# Shaping a nanobody against a probable Fe(2+)-trafficking protein

The target is a small protein, possibly one domain of a larger one, annotated as a probable Fe(2+)-trafficking protein.

Target sequence: MARMVYCIKLNQELEGLDKAPIPGEIGKRVYEQVSKQAWKMFEEHFKMVMNEYRLNLMDPRTDEIFKQQVQQFLFSGTAARPEGFVEPTS

Starting nanobody (VHH): QVQLQESGGGLVQPGGSLRLSCAASGDISSLKNWGWYRQSPGKQRELVATIMAYISDYHVYSVKGRFTISRENAKNAWYLQMNSLKPEDTGVYYCHALRLDYRQSWGQGTQVTVSS

Co-folded model of the target and the binder:
């Protein structure tokens, strides 16, 4: 029995995550608004970022980079909803 | 605070296998990373593999396909299965845990020696 969410990244109702993947408000937003499929896409993206930039996992800056990448990858259409090309929100 | 205890190191021939175990106790509910690092003679301690709360598993390039990290939530433990061992894998292996507040916990280290 899969929990369904309206996935803001893919703009459709899809199977959601079993739990919030990270703590705090951004994790709650991902749990409520991001599908398992979109999260898997983000995971692969972030693994490439870690490898390319050789991120130090013990450095708090890596957590900030992670949060920035979550926001950019999953919610990059800005806060406004419709995406035409890039950032058509105004 | 979190305490870590390693086991499973030893001497093995090239091509052999070892399984390292890390058992965690204490305030484990705040952990976000569960990892393994190693330090070879004359080199700096380096990441081998890690599981992150928000990313399933990650392995560094040098061990991909040969090592597998796994975590057993019910036992508060994680493991490093090391297959196809090579002499360059020789070193002291440390389990590592990272908390949400970036406090670190390290095991005492277990020696892995790969030689014929």

The target site includes a helix running through W39, F46, K47 and N51, a loop carrying L57 and M58, and a further helix with P60, D63 and F66. Residues are numbered sequentially along each chain, without an antibody numbering scheme.

All structures and outcomes here reflect how a prediction model sees the interface, and none is a laboratory measurement. Each step changes the incumbent, the best binder so far, and is compared with it. The first incumbent is the starting nanobody, which the model cannot place reliably on the target.

## Step 1: A53P + Y54D

With A53P + Y54D in CDR2, the binder comes out behind in the prediction. Proline restricts the backbone, and aspartate replaces an aromatic ring with a negative charge. Neither design has a dependable placement, so contacts cannot explain the result.

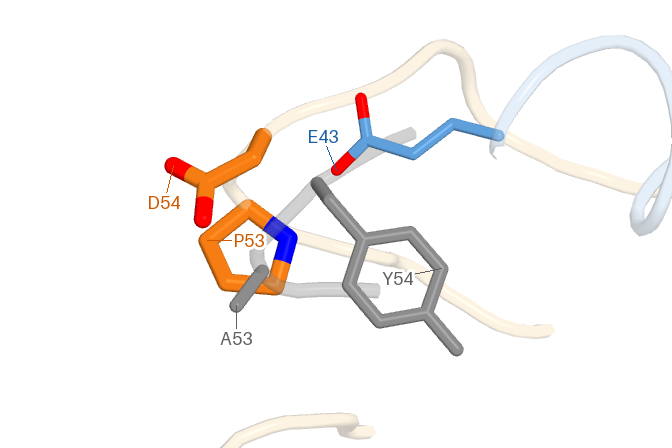
Y54D + A53P near target E43, with the old binder laid onto the new pose (old side chains gray, new ones orange, target residues blue). Throughout, dashed lines are the polar contacts of just the one model drawn; only those that persist from model to model count as bonds in the text.

## Step 2: S56D + L98F + Y102K + Q104N

S56D + L98F + Y102K + Q104N is predicted to weaken binding. CDR2 gains an acid, while CDR3 gains a ring, trades another for a positive charge and shortens an amide. The binding mode remains unresolved.

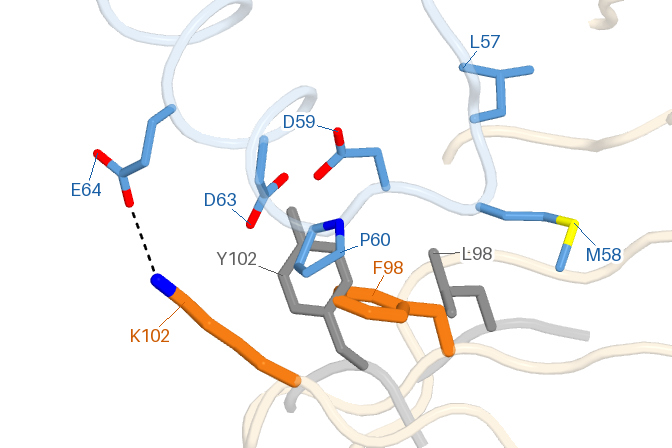
Y102K + L98F with target L57, M58, P60 and D63.

## Step 3: L100N

L100N leaves predicted binding about unchanged. A hydrophobic CDR3 side chain becomes polar, but without a trustworthy pose this says little about the position. The incumbent stays.

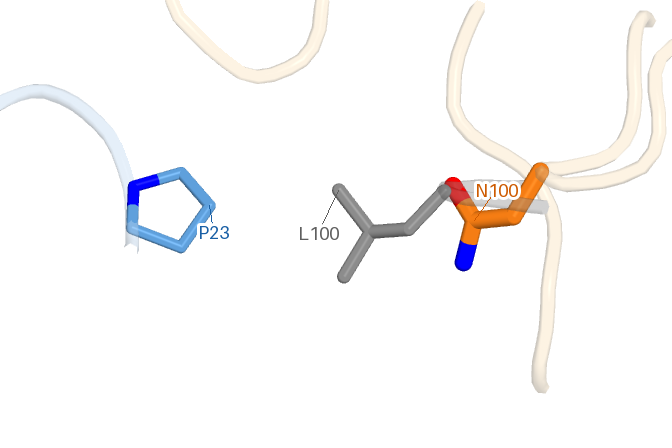
L100N beside target P23.

## Step 4: N33D + M52N + A53T + L98Y

N33D + M52N + A53T + L98Y makes the nanobody less likely to bind, by the model. All three CDRs become more polar. The placement is still uncertain, and no single change can be blamed.

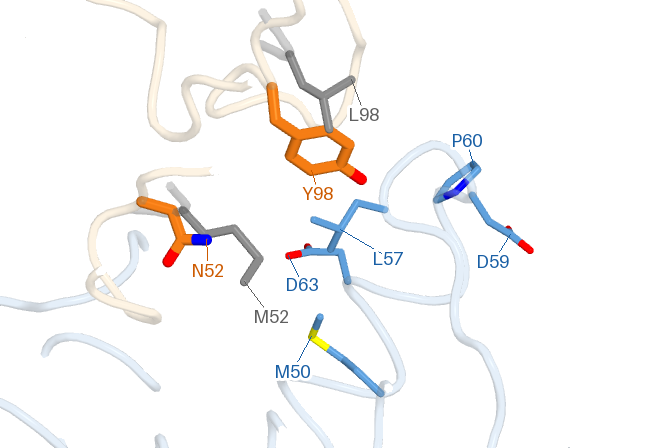
L98Y + M52N with target M50, L57, P60 and D63.

## Step 5: K32R + N33K + A53V + Y102N

After K32R + N33K + A53V + Y102N, predicted binding is reduced. CDR1 gains positive charge, CDR2 a branched side chain, and CDR3 loses a ring. There are again no reliable contacts to interpret.

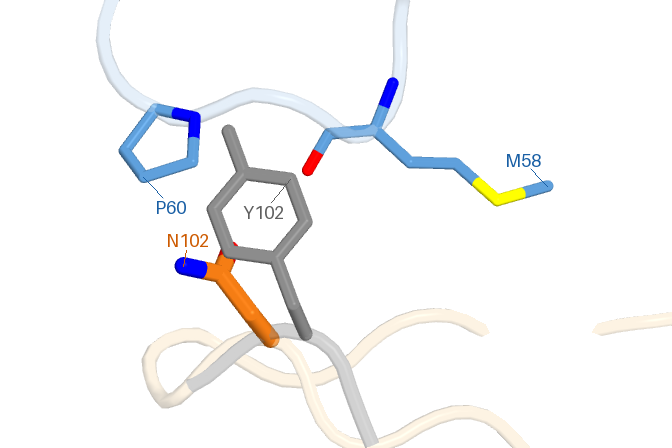
Y102N near target M58 and P60, with the old binder laid onto the new pose.

## Step 6: S56T + Y102I

The pair S56T + Y102I falls behind in the prediction. Both new residues, in CDR2 and CDR3, branch close to the backbone, which limits its options. With the pose unsettled, the cause remains unknown.

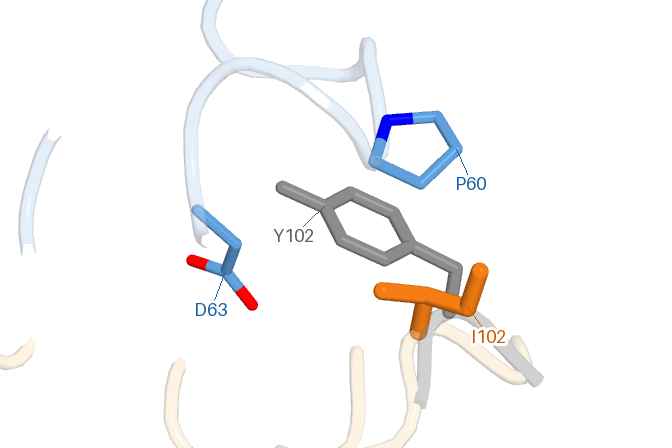
Y102I near target P60 and D63, with the old binder laid onto the new pose.

## Step 7: L31V + Y54A + S56G + R103S

L31V + Y54A + S56G + R103S is predicted to strengthen binding greatly, and this design becomes the incumbent. A well-defined pose appears. In CDR2, binder A54 makes a backbone hydrogen bond to target W39, and binder G56 grazes target K47. Binder V31 in CDR1 and S103 in CDR3 make no lasting contact.

A plausible inference is that removing a bulky ring and adding a flexible glycine lets CDR2 settle against the helix. The changes arrive together, however, so none can claim the gain alone.

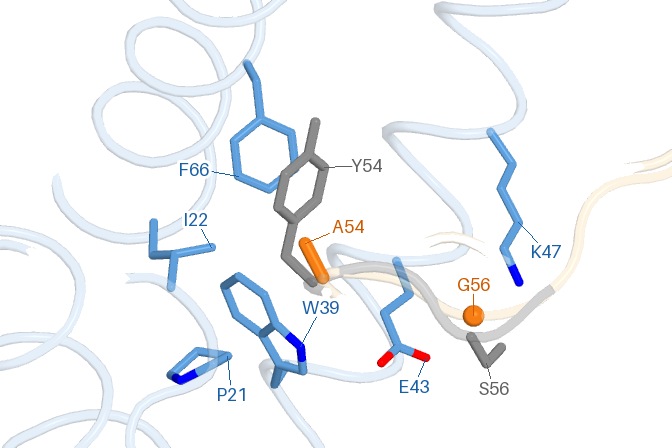
Y54A + S56G with target W39, E43, K47 and F66.

## Step 8: A54L + Y58L + L98R + Y102L

A54L + Y58L + L98R + Y102L is predicted to destabilize the complex severely. The model loses the pose. In the incumbent, binder Y58 in CDR2 rests against target K47, M50 and N51, while binder Y102 covers target M58 through P60 and hydrogen-bonds to D63. Binder L98 skims target L57 and M58.

Leucine may fill the tyrosine sites poorly or crowd position 54, and arginine may sit badly by a hydrophobic loop. These possibilities cannot be separated.

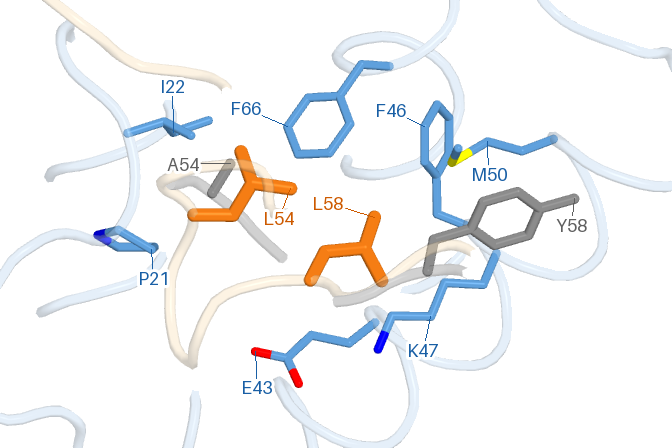
A54L + Y58L near target E43, F46, K47 and M50, with the variant laid onto the earlier design's pose.

## Step 9: D57T + Y58N

With D57T + Y58N in CDR2, predicted binding is greatly reduced. Binder T57 keeps the backbone hydrogen bond to target K47 but, being neutral, loses the salt bridge. Binder N58 hydrogen-bonds to target N51 without reproducing the tyrosine's packing, and the bond from binder A54 to target W39 disappears. The new polar contact apparently cannot repay these losses.

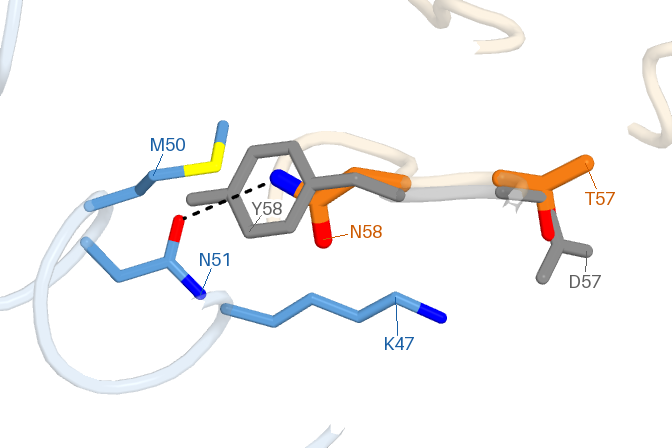
Y58N + D57T with target K47, M50 and N51.

## Step 10: V31L

V31L comes out ahead in the prediction and joins the incumbent. Neither residue at this CDR1 position touches the target steadily, so contacts do not explain the gain, though leucine may support the loop better. Because this restores the original residue, the advance in step 7 evidently does not require L31V.

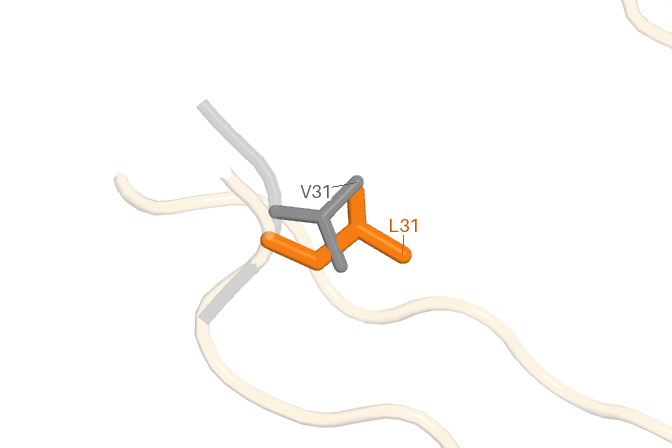
V31L, with no target residue close enough to be drawn.

## Step 11: I55D + Y58M + H96A + Y102I

The variant I55D + Y58M + H96A + Y102I is far less likely to bind, by the model. Its placement becomes unreliable. Binder I55 in CDR2 normally nestles against target E43, F46 and F66, where aspartate would face aromatic rings and a like charge. That mismatch is a likely contributor, but the variant also removes rings that meet target K47 and M50 (binder Y58) and target M58 (binder H96 and Y102).

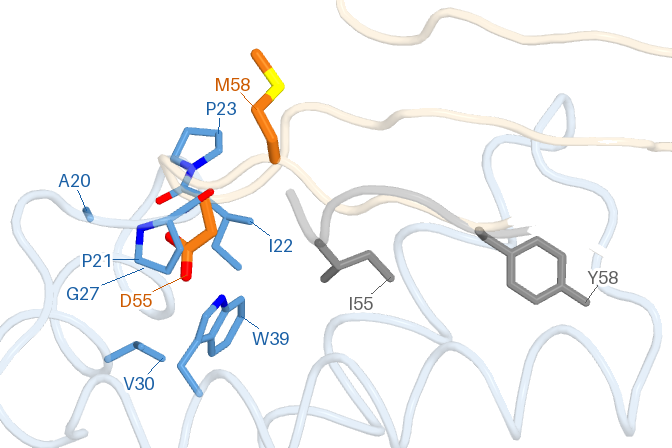
I55D + Y58M near target P21, I22 and W39, with the variant laid onto the earlier design's pose.

## Step 12: Y58K + Y102P

Y58K + Y102P lands far behind in the prediction. No dependable pose survives. Lysine at binder position 58 would put a positive charge beside target K47. Proline at 102 constrains CDR3 and cannot copy the tyrosine's hydrogen bond to target D63. Either could be responsible.

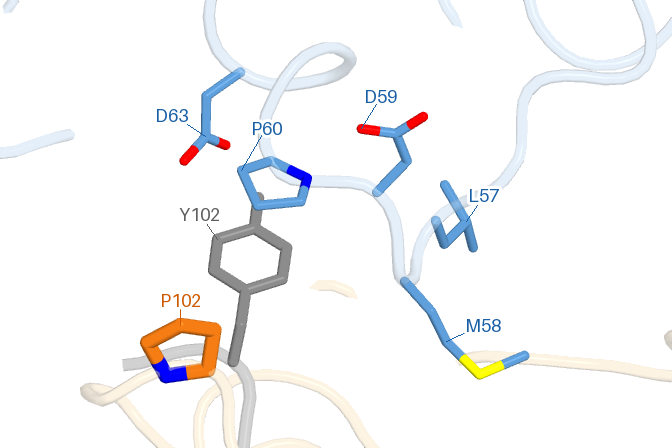
Y102P near target M58, P60 and D63, with the variant laid onto the earlier design's pose.

## Step 13: L98R + Q104W

In CDR3, L98R + Q104W is predicted to weaken binding sharply. Both original residues lie against target M58. Now binder R98 forms a salt bridge with target D63, and W104 leans on target L57 and M58. Binder L47 also reaches target L57, and binder Y58 bonds to target N51.

Meanwhile, binder H96 and Y102 lose target M58, and Y102 also leaves target D59. The larger side chains may disturb the fit around M58, a cost that attractive new contacts need not offset.

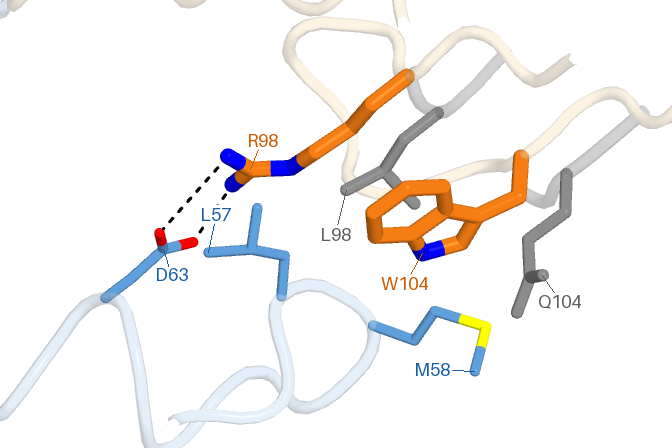
Q104W + L98R with target L57, M58 and D63.

## Step 14: T50A + I55L

For T50A + I55L in CDR2, predicted binding is reduced. Binder position 50 only brushes target L57 with either residue. Binder L55 keeps the isoleucine's contacts and adds target F42, while binder L47 gains target L57. The contacts therefore do not explain the decline. Isoleucine's shape or threonine's support of the loop may matter.

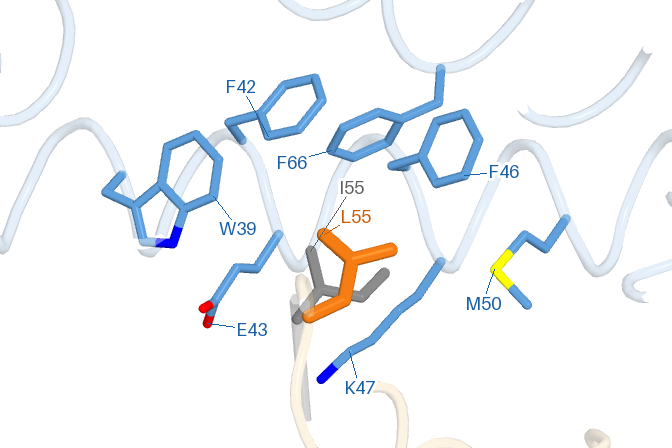
I55L with target W39, F42, E43, F46 and F66.

## Step 15: N33D + Y102M

N33D + Y102M is predicted to stabilize the complex, and both changes enter the incumbent. Binder D33 in CDR1 sits more closely against target L57 than the asparagine does. Binder M102 still touches target D63 but gives up the tyrosine's hydrogen bond and its reach across target M58 through P60. Binder K32 loses its salt bridge to target D63, and binder H96 leaves target M58.

In exchange, the framework engages: binder Y37 hydrogen-bonds to the backbone of target L57 and M58, and binder L47 meets target N56. The target loop may seat better against the framework, although neither change is tested alone.

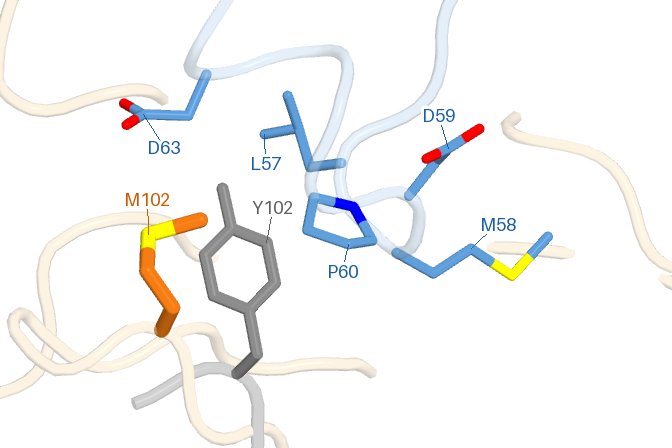
Y102M with target L57, M58, P60 and D63.

## Step 16: M52W + I55R

M52W + I55R in CDR2 leaves the binder much less likely to bind, by the model. The pose dissolves. In the incumbent, binder M52 fits against target M50 and L57, and binder I55 against target W39, F42, E43, F46 and F66. Tryptophan may be too bulky for the first site, and arginine too long and charged for the largely aromatic second.

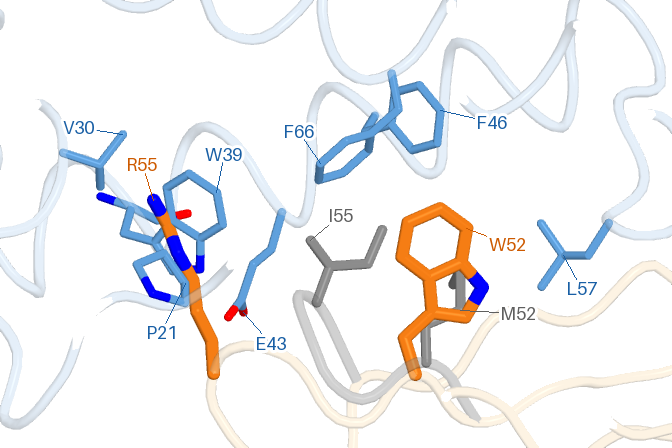
I55R + M52W near target W39, F46, L57 and F66, with the variant laid onto the earlier design's pose.

## Step 17: Y58V

With Y58V, predicted binding is essentially unchanged, and the incumbent keeps its tyrosine. Valine retains contact with target K47 and M50 but loses N51, which instead gains backbone hydrogen bonds from binder H59 and Y61. Binder Y37 loses its bond to target M58. These shifts seem to balance, so a ring at binder position 58 appears dispensable in this design.

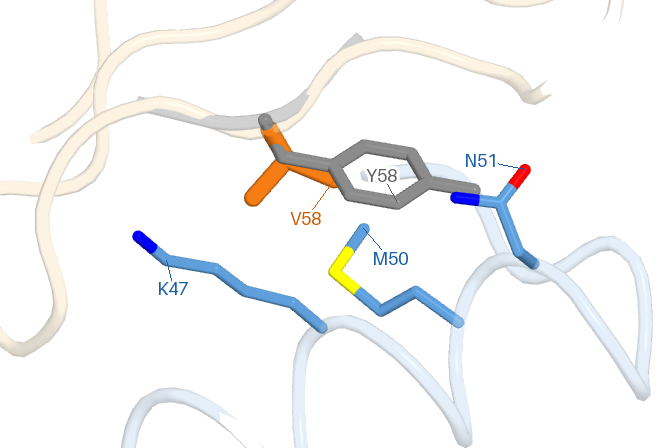
Y58V with target K47, M50 and N51.

## Step 18: G56D + Y58A + L98I + Q104W

G56D + Y58A + L98I + Q104W is predicted to destabilize the complex greatly. The model can no longer place the binder with confidence. Aspartate removes the glycine's flexibility beside target K47, and alanine offers little surface to target M50. Tryptophan replaces binder Q104, which hydrogen-bonds to the backbone of target M58, while L98I reshapes a light contact with target L57. Their individual costs are unknown.

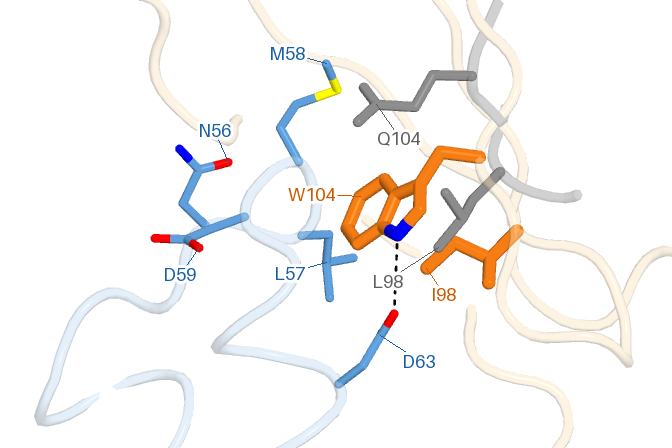
Q104W + L98I with target N56, L57, M58 and D63.

## What this target wants from a binder

The best design overall comes from step 15. It carries N33D + Y54A + S56G + Y102M + R103S, has a confidently modelled interface, and comes out far ahead of the start in the prediction.

Final sequence: QVQLQESGGGLVQPGGSLRLSCAASGDISSLKDWGWYRQSPGKQRELVATIMAAIGDYHVYSVKGRFTISRENAKNAWYLQMNSLKPEDTGVYYCHALRLDMSQSWGQGTQVTVSS

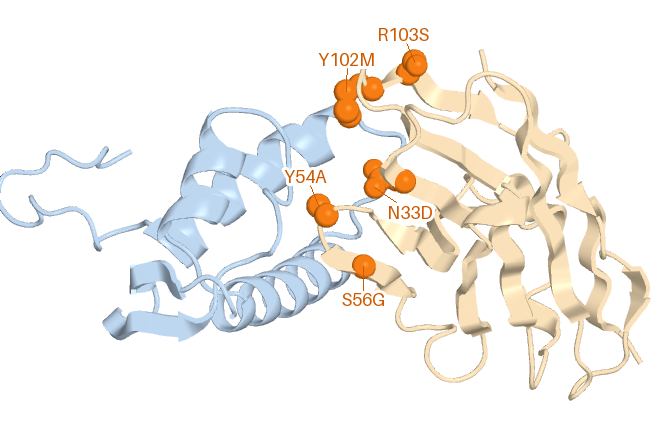
The whole final complex, with the target pale blue, the binder pale orange and side chains that differ from the start as orange spheres.

Along the target's helices, the predictions favor a compact CDR2. Hydrophobic binder I55 meets target W39, F42, F46 and F66, flanked by small A54 and G56, while backbone hydrogen bonds tie the loop to target W39 and K47. Binder M52 supplies flexible nonpolar contact with target M50 and L57. Binder D57 is worth keeping, although its salt bridge is not a steady feature of the final model. At binder position 58, tyrosine and valine both serve against target K47 and M50.

At the target's loop, they favor close packing and hydrogen bonds to the backbone. Binder D33, T50 and H96 surround target L57, and binder L47 meets target N56. Binder Y37, Q104 and W106 enclose target M58, with the polar side chains of Y37 and Q104 bonding to the loop's backbone. Methionine at 102, paired with D33, is preferred to tyrosine, and leucine at 31 to valine.

The predictions argue against charge at binder position 55, bulk at 52, 54 or 104, and arginine at 98, though each of these changes is tested only alongside others. They also show that an added salt bridge or extra packing need not improve the modelled complex.